A binder for this site on a VOC domain-containing protein from Actinomycetes had to cover greasy side chains without stranding the polar ones beside them. The target's strands and loops placed leucine, proline, valine and tryptophan among acidic and amide groups, which need either water or a hydrogen-bonding partner. An 87-residue minibinder faced this mixed surface with its second and third helices and the loop between them.

Target sequence: MTPNPGEARPELVVNDIAAVVATGRFDEALAWYGCIFGREPDLRPVAGVAEWQLTATAWLQLITDEARAGRTAVRFGVTDLADTRAALAGRGLIAAAEPRVIADLVAVLEITDPDGNEVSFVQELT

Starting binder: MSEEKRERFERVRKRVHELADEYEENGGKLILEVDMEDPEDAEAVEKIFRQVRSAKIAAEFAGFEMTVERVKNALEQLLKAYERELQ

Computed backbone of the complex, before any changes:
């Protein structure tokens, strides 16, 4: 549908967001993300799908999808990246990864999941 | 959990169960509008049903269809998640 010339376009209203993570290694990825989040999924709707509610309106959906496996990326905002790193290291999820500081504005820790998907954690420094 | 939060959970759970029964009776058509006296209760129920629709889409990508039984089971799982959120 094309709006008439001169009419303002209404703003898109968004109620929820889901970060879709594709895997060809569902059981391994399920264990990995369970370890990252420190809990079992909040929803297992069918075989090959698991979901965690990360905030009141945001979900991570782990979905069996070999075509997109390794080609997805997610970034989590965290309050304390040092605590996050310590927890991930204590769970055996990282070995020697160190946070990067960008322009004195953010600290970022980047890791990869079992399929090679990018997973990063960001803390605002100001 | 406070008495107020327990009462809210029970109102939301009751409404979810009523809508789940309606879903089963109407051949699997999910209800999008929720009529409840307390807007926060209505919002909680609407979020739960939005998440079931999202899960149905995710299941289709994984090659599965969510049957009525799977939908009702997902609603119970989402109610447990909601209860934890209230605590």
């Amino acid at each position: 549908m094309t709006p008439n010339p001169g009419e303002a376009r209404p703003e898109l209203v968004v109620n929820d967001i889901a970060a879709v993570v594709a895997t060809g290694r569902f059981d391994e990825a399920l264990a990995w993300y369970g370890c990252i989040f420190g809990r079992e999924p909040d929803l297992r709707p069918v075989a090959g799908v698991a979901e965690w509610q990360l905030t009141a309106t945001a979900w991570l959906q782990l979905i069996t999808d070999e075509a997109r496996a390794g080609r997805t990326a997610v970034r989590f905002g965290v309050t304390d990246l040092a605590d996050t790193r310590a927890a991930l290291a204590g769970r055996g999820l990282i070995a020697a990864a160190e946070p990067r500081v960008i322009a004195d504005l953010v600290a970022v820790l980047e890791i990869t999941d079992p399929d090679g998907n990018e997973v990063s954690f960001v803390q605002e420094l100001t | 959990m406070s008495e107020e939060k327990r009462e809210r959970f029970e109102r939301v759970r009751k409404r979810v169960h009523e809508l789940a029964d309606e879903y089963e009776e109407n051949g699997g058509k999910l209800i999008l509008e929720v009529d409840m006296e307390d807007p926060e209760d209505a919002e909680a129920v609407e979020k739960i049903f939005r998440q079931v629709r999202s899960a149905k889409i995710a299941a289709e990508f994984a090659g599965f269809e969510m049957t009525v039984e799977r939908v009702k089971n997902a609603l119970e799982q989402l109610l447990k998640a909601y209860e934890r959120e209230l605590q």

Every structure and binding change described here was computed, not measured at the bench. Each step mutated the parent sequence, meaning the best design up to that point.

The first step combined F61E and F64V. The binder's Phe61, on helix 2, only grazed the target's Ile63 and Thr64, while Phe64, in the loop, rested on the target's Val46 and Ala47. With these mutations, the binder's predicted hold on the target tightened, and both were kept. Glu61 formed a salt bridge with target Arg68, Val64 stayed on Val46, and the binder's Met66 now reached Val46 too. Trading an underused aromatic ring for a charge pair plausibly helped, though neither mutation was tested alone.

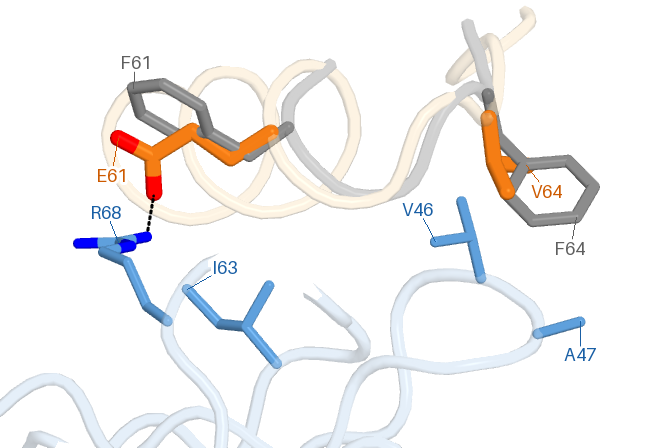
F61E and F64V beside target Val46, Ala47, Ile63 and Arg68, with old side chains in gray, new ones in orange and target residues in blue. Dashes in these pictures mark polar contacts in a single prediction; the text follows the consensus of the predictions, so the two can differ.

Next came A58F, at a helix 2 alanine whose methyl group lay against the target's Ile63. When it was introduced into the parent sequence, modelled binding declined steeply, so alanine stayed. The variant could not be placed on the target with confidence. A phenyl ring may have needed more room than the gap between helix and strand allowed.

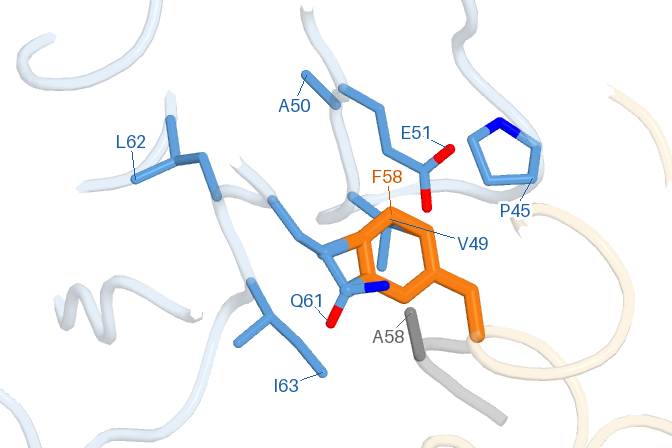
A58F amid target residues including Pro45, Val49, Gln61 and Ile63.

The third step paired S54T with L78F. Ser54, on helix 2, hydrogen-bonded to the target's Gln61, and Leu78, on helix 3, nestled against the target's Leu43 and Trp59. Incorporating the pair was predicted to reduce affinity greatly, and neither was kept. No reliable binding pose emerged. Both mutations added bulk at the interface, so either could have disturbed the fit.

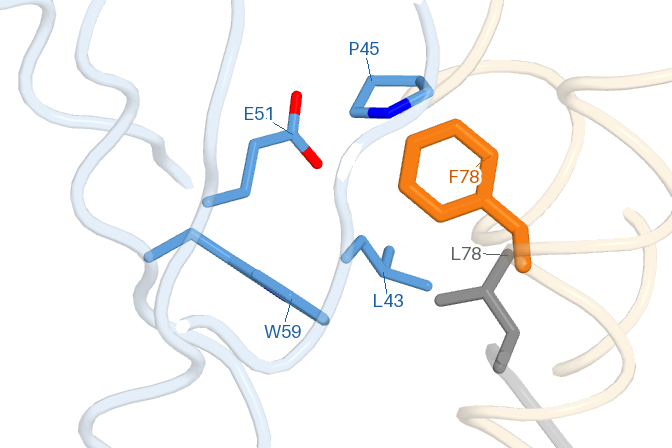
L78F with target Leu43, Pro45, Glu51 and Trp59.

A58E put a carboxylate where the binder's alanine met target Ile63. Computed affinity, with the parent sequence as reference, decreased sharply, and the mutation was dropped. The pose was uncertain, but a longer, charged side chain would probably have been both cramped and poorly hydrated against isoleucine.

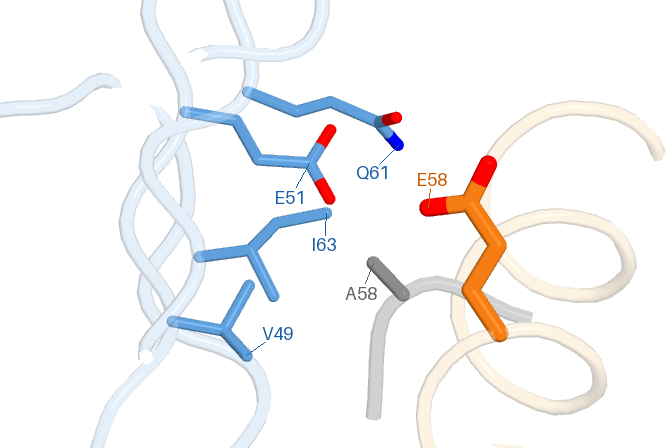
A58E laid onto the parent's pose, near target Val49, Glu51, Gln61 and Ile63.

The binder was then modified through R84Y, at a helix 3 arginine that formed a salt bridge with target Asp42. Its predicted affinity fell a long way, and arginine was retained. Tyr84 found no lasting partner on the target, which suggested that the charge pair mattered and that a neutral ring could not stand in for it.

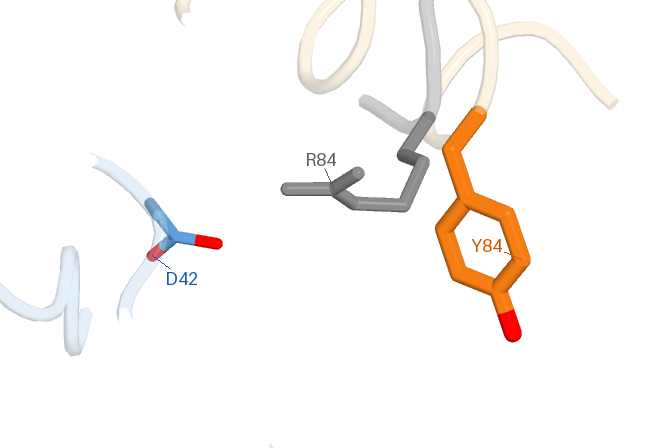
R84Y and target Asp42.

A turn earlier on helix 3, A81V replaced an alanine that only brushed the target's Asp42 and Gln53. With this mutation, the modelled grip tightened, and Val81 joined the parent sequence. The valine packed against Asp42, so its extra methyl groups probably filled space that alanine had left empty. The gain came even though the binder's Arg84 now lay near another positive charge, target Arg39.

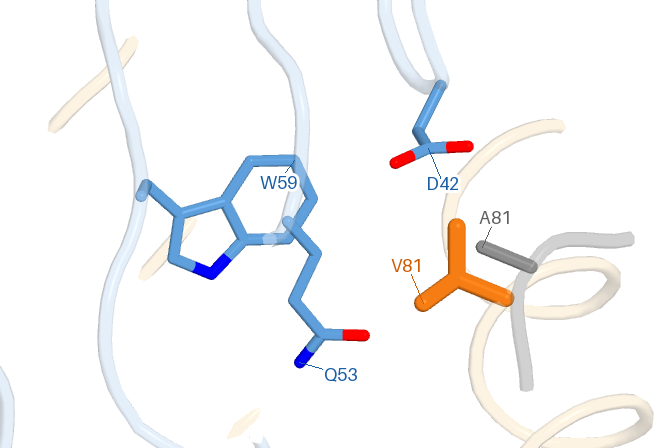
A81V beside target Asp42, Gln53 and Trp59.

The seventh step tried L78F alone, changing the binder leucine that sat against target Leu43 and Trp59. When it entered the parent sequence, predicted binding declined severely, and leucine was kept. There was no trustworthy pose to inspect, but the phenylalanine was evidently damaging without S54T. A flat, rigid ring probably could not fit where the branched leucine did, although both are hydrophobic.

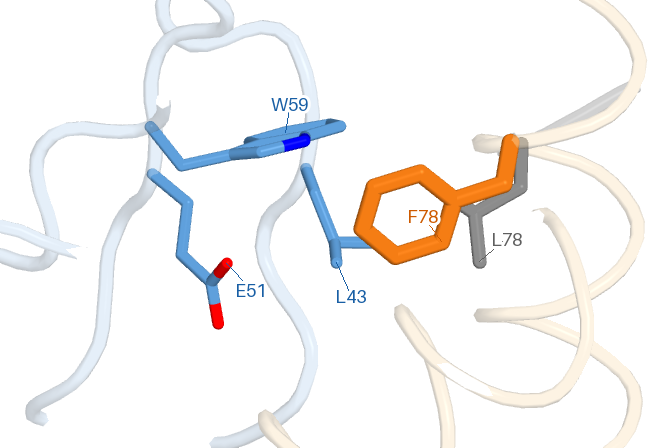
L78F laid onto the parent's pose, with target Leu43, Glu51 and Trp59.

R50D and E65R reversed two binder charges together. Arg50, on helix 2, leaned on target Asn15 and formed a salt bridge with Asp16, while Glu65, in the loop, hardly reached target Val46. Incorporating both was expected to cut affinity heavily, and the parent stood. The complex had no dependable pose. An aspartate facing Asp16 would turn attraction into repulsion, a reasonable explanation, though E65R may have contributed.

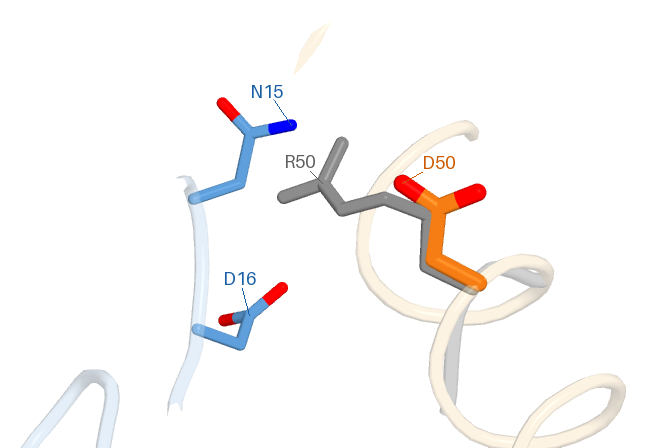
R50D laid onto the parent's pose, near target Asn15 and Asp16.

R70D reversed a charge on helix 3, where the arginine lay against target Val46. Relative to the parent sequence, predicted affinity increased, and the mutation was carried forward. Asp70 still touched Val46. Elsewhere, the binder's Gln51 switched a hydrogen bond from target Glu51 to Asp16, and its Arg84 gained one to target Gln53. The binder may have settled slightly differently, but the contact at position 70 did not itself explain the gain.

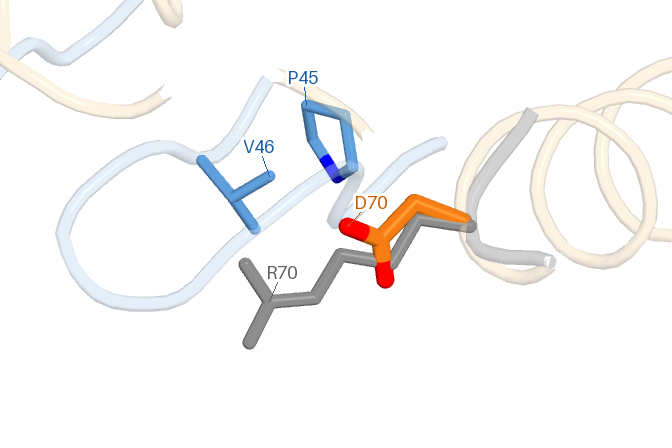
R70D beside target Pro45 and Val46.

The tenth step made two mutations on helix 2: R50Q, at the arginine engaging target Asn15 and Asp16, and A58I, at the alanine on target Ile63. So modified, the binder fell far in computed affinity, and both were discarded. Gln50 made no stable contact, while Ile58 spread across target Val20, Gln61 and Ile63. The binder's Gln51 lost its hydrogen bonds to target Asp16 and Trp59, and its Ser54 lost a backbone hydrogen bond to Gln61. The missing salt bridge, a helix wedged outward by isoleucine, or both could have been responsible.

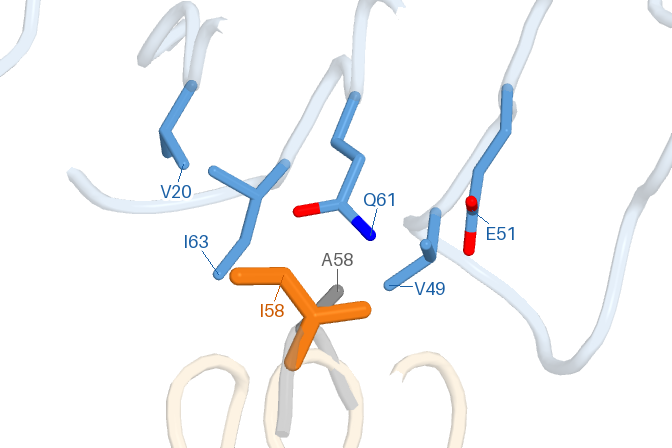
A58I among target Val20, Val49, Glu51, Gln61 and Ile63.

Q77M and L78K followed on helix 3. Gln77 had touched target Leu43 and hydrogen-bonded to the backbone of Arg44, while Leu78 covered target Leu43 and Trp59. With this pair, the predicted hold loosened greatly, and neither was adopted. Met77 stayed on Leu43 without the hydrogen bond, and Lys78 formed a salt bridge with target Glu51. The binder's Ala74 and Val81 gained packing, but its Gln51 lost hydrogen bonds to target Asp16 and Trp59, and its Arg84 lost the one to Gln53. The new charge pair apparently could not repay the loss of the leucine and those polar links.

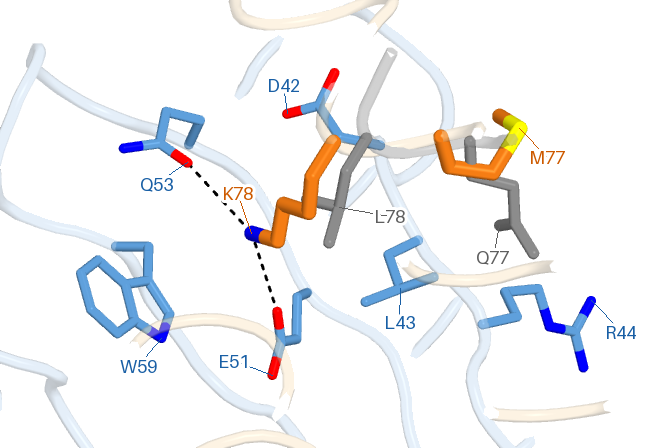
Q77M and L78K with target residues including Leu43, Arg44, Glu51 and Trp59.

E69K changed a helix 3 glutamate that had no consistent contact with the target. When it was introduced, modelled binding held about steady, and the parent sequence was left as it was. Lys69 did not engage the target either, which was probably why its charge mattered little.

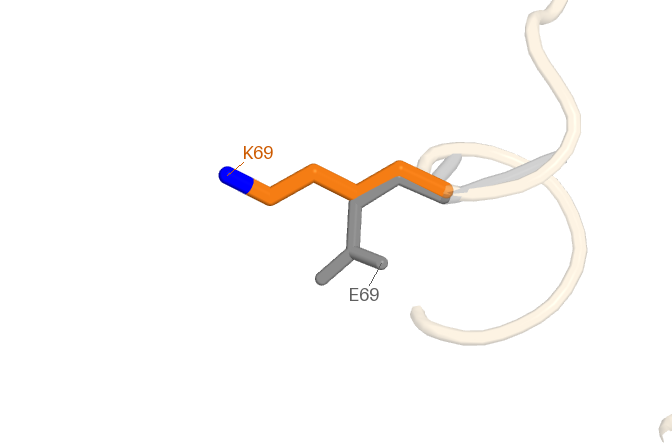
E69K, with no target residue close enough to be drawn.

D70E lengthened the binder aspartate that rested on target Val46. Incorporating it was predicted to leave affinity essentially unaltered, so Asp70 remained. Glu70 only skimmed target Pro45 and Val46, suggesting that close packing at this position contributed little.

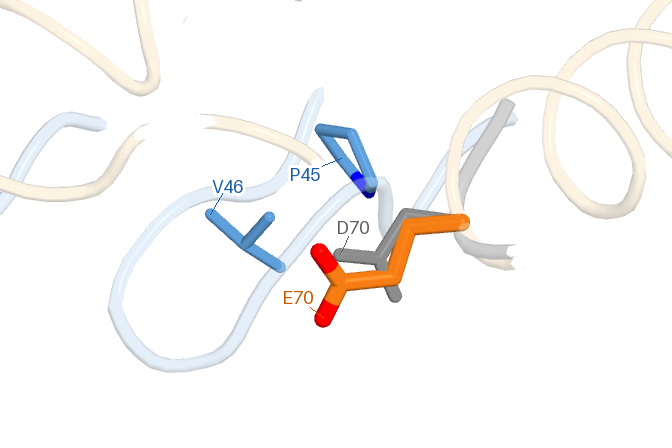
D70E near target Pro45 and Val46.

The next step joined A58R, at the binder alanine against target Ile63, with R84L, at the arginine that bonded to target Asp42 and Gln53 and lay near Arg39. Computed affinity decreased greatly from that of the parent, which was retained. Arg58 pressed on target Val20, Gln61 and Ile63, and Leu84 made no lasting contact. The binder's Ser54 lost its backbone hydrogen bond to Gln61, and its Gln51 exchanged target Asp16 for Glu51. Crowding at 58 and the broken salt bridge at 84 were both plausible causes.

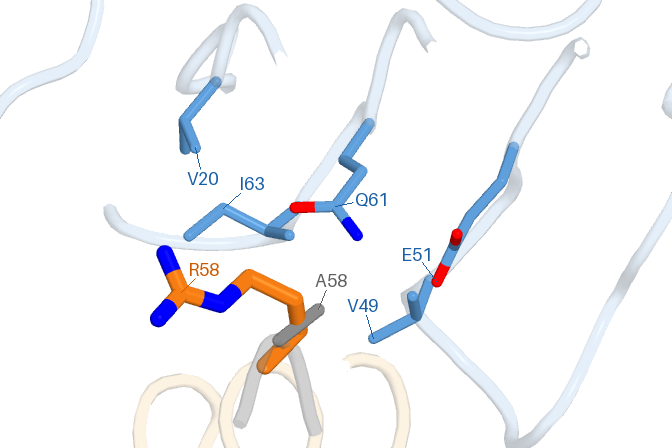
A58R among target Val20, Val49, Glu51, Gln61 and Ile63.

Through D70H, the binder received a histidine in place of the aspartate on target Val46. Its predicted affinity held roughly level, and Asp70 stayed. His70 also lay on Val46, while the binder's Gln51 moved from target Asp16 to Glu51 at no apparent cost. Since aspartate, glutamate and histidine fared alike, the earlier gain may have owed more to removing arginine than to adding negative charge.

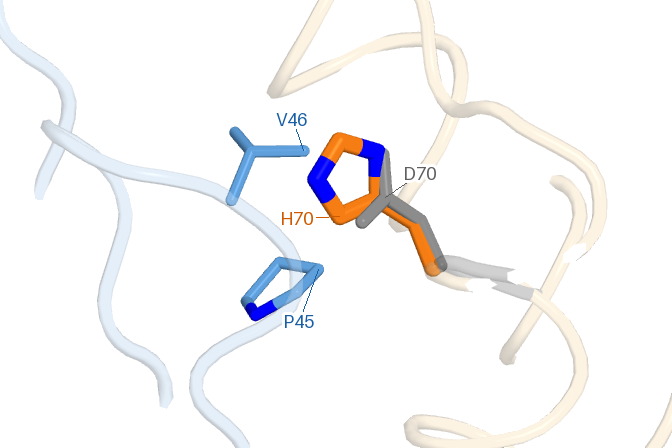
D70H beside target Pro45 and Val46.

A58Y placed a phenol ring where the binder's alanine touched target Ile63. With it, the modelled hold loosened drastically, and the mutation was set aside. Tyr58 reached target Val20, Gln61 and Ile63, but the binder's Gln51 lost its hydrogen bonds to target Asp16 and Trp59, and its Ser54 lost the backbone bond to Gln61. The ring probably propped helix 2 away from its polar partners, an explanation by size that fitted every replacement tried here.

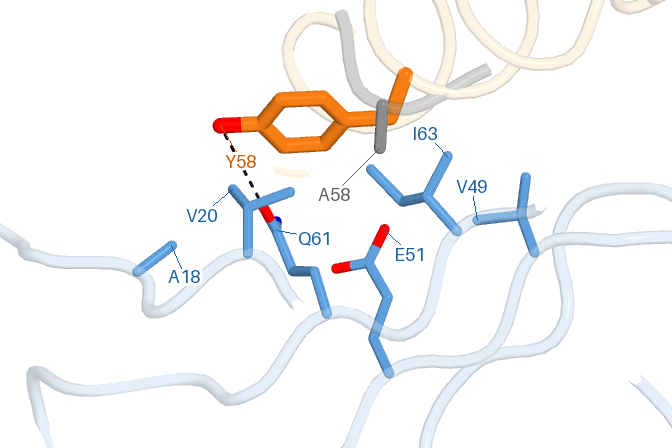
A58Y among target residues including Ala18, Val20, Gln61 and Ile63.

The best design overall carried F61E, F64V, R70D and A81V. It had a confidently modelled interface and was predicted to bind far better than the starting binder.

Final binder: MSEEKRERFERVRKRVHELADEYEENGGKLILEVDMEDPEDAEAVEKIFRQVRSAKIAAEEAGVEMTVEDVKNALEQLLKVYERELQ

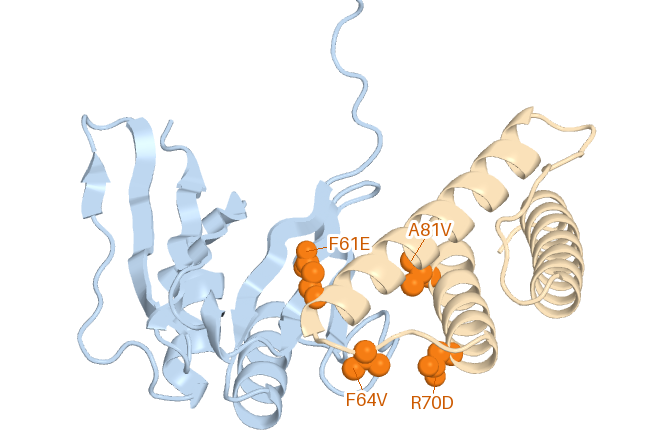
The whole final complex, with the target in pale blue, the binder in pale orange and side chains that differ from the start as orange spheres.

The predictions favored a binder with a closely fitted nonpolar center. On helix 2, Ala55, Ala58 and Ala59 lay against target Pro45, Ile63 and Val46, respectively, and the loop's Val64 and Met66 also covered Val46. On helix 3, Leu78 fitted against target Leu43 and Trp59, and position 81 did better with valine, which also rested on Trp59 in the final model.

Around that center, they favored complementary polar groups. The binder's Arg50, Glu61 and Arg84 paired with target Asp16, Arg68 and Asp42, while its Gln51, Ser54 and Gln77 hydrogen-bonded to target Trp59, Gln61 and the Arg44 backbone. Position 69 accepted either charge, and position 70 did better with aspartate, glutamate or histidine than with arginine. The clearest things to avoid were a side chain larger than alanine at 58, phenylalanine at 78 and the loss of arginine at 84. Lysine at 78 and replacements for Arg50 also looked unfavorable, though they were tried only alongside other mutations.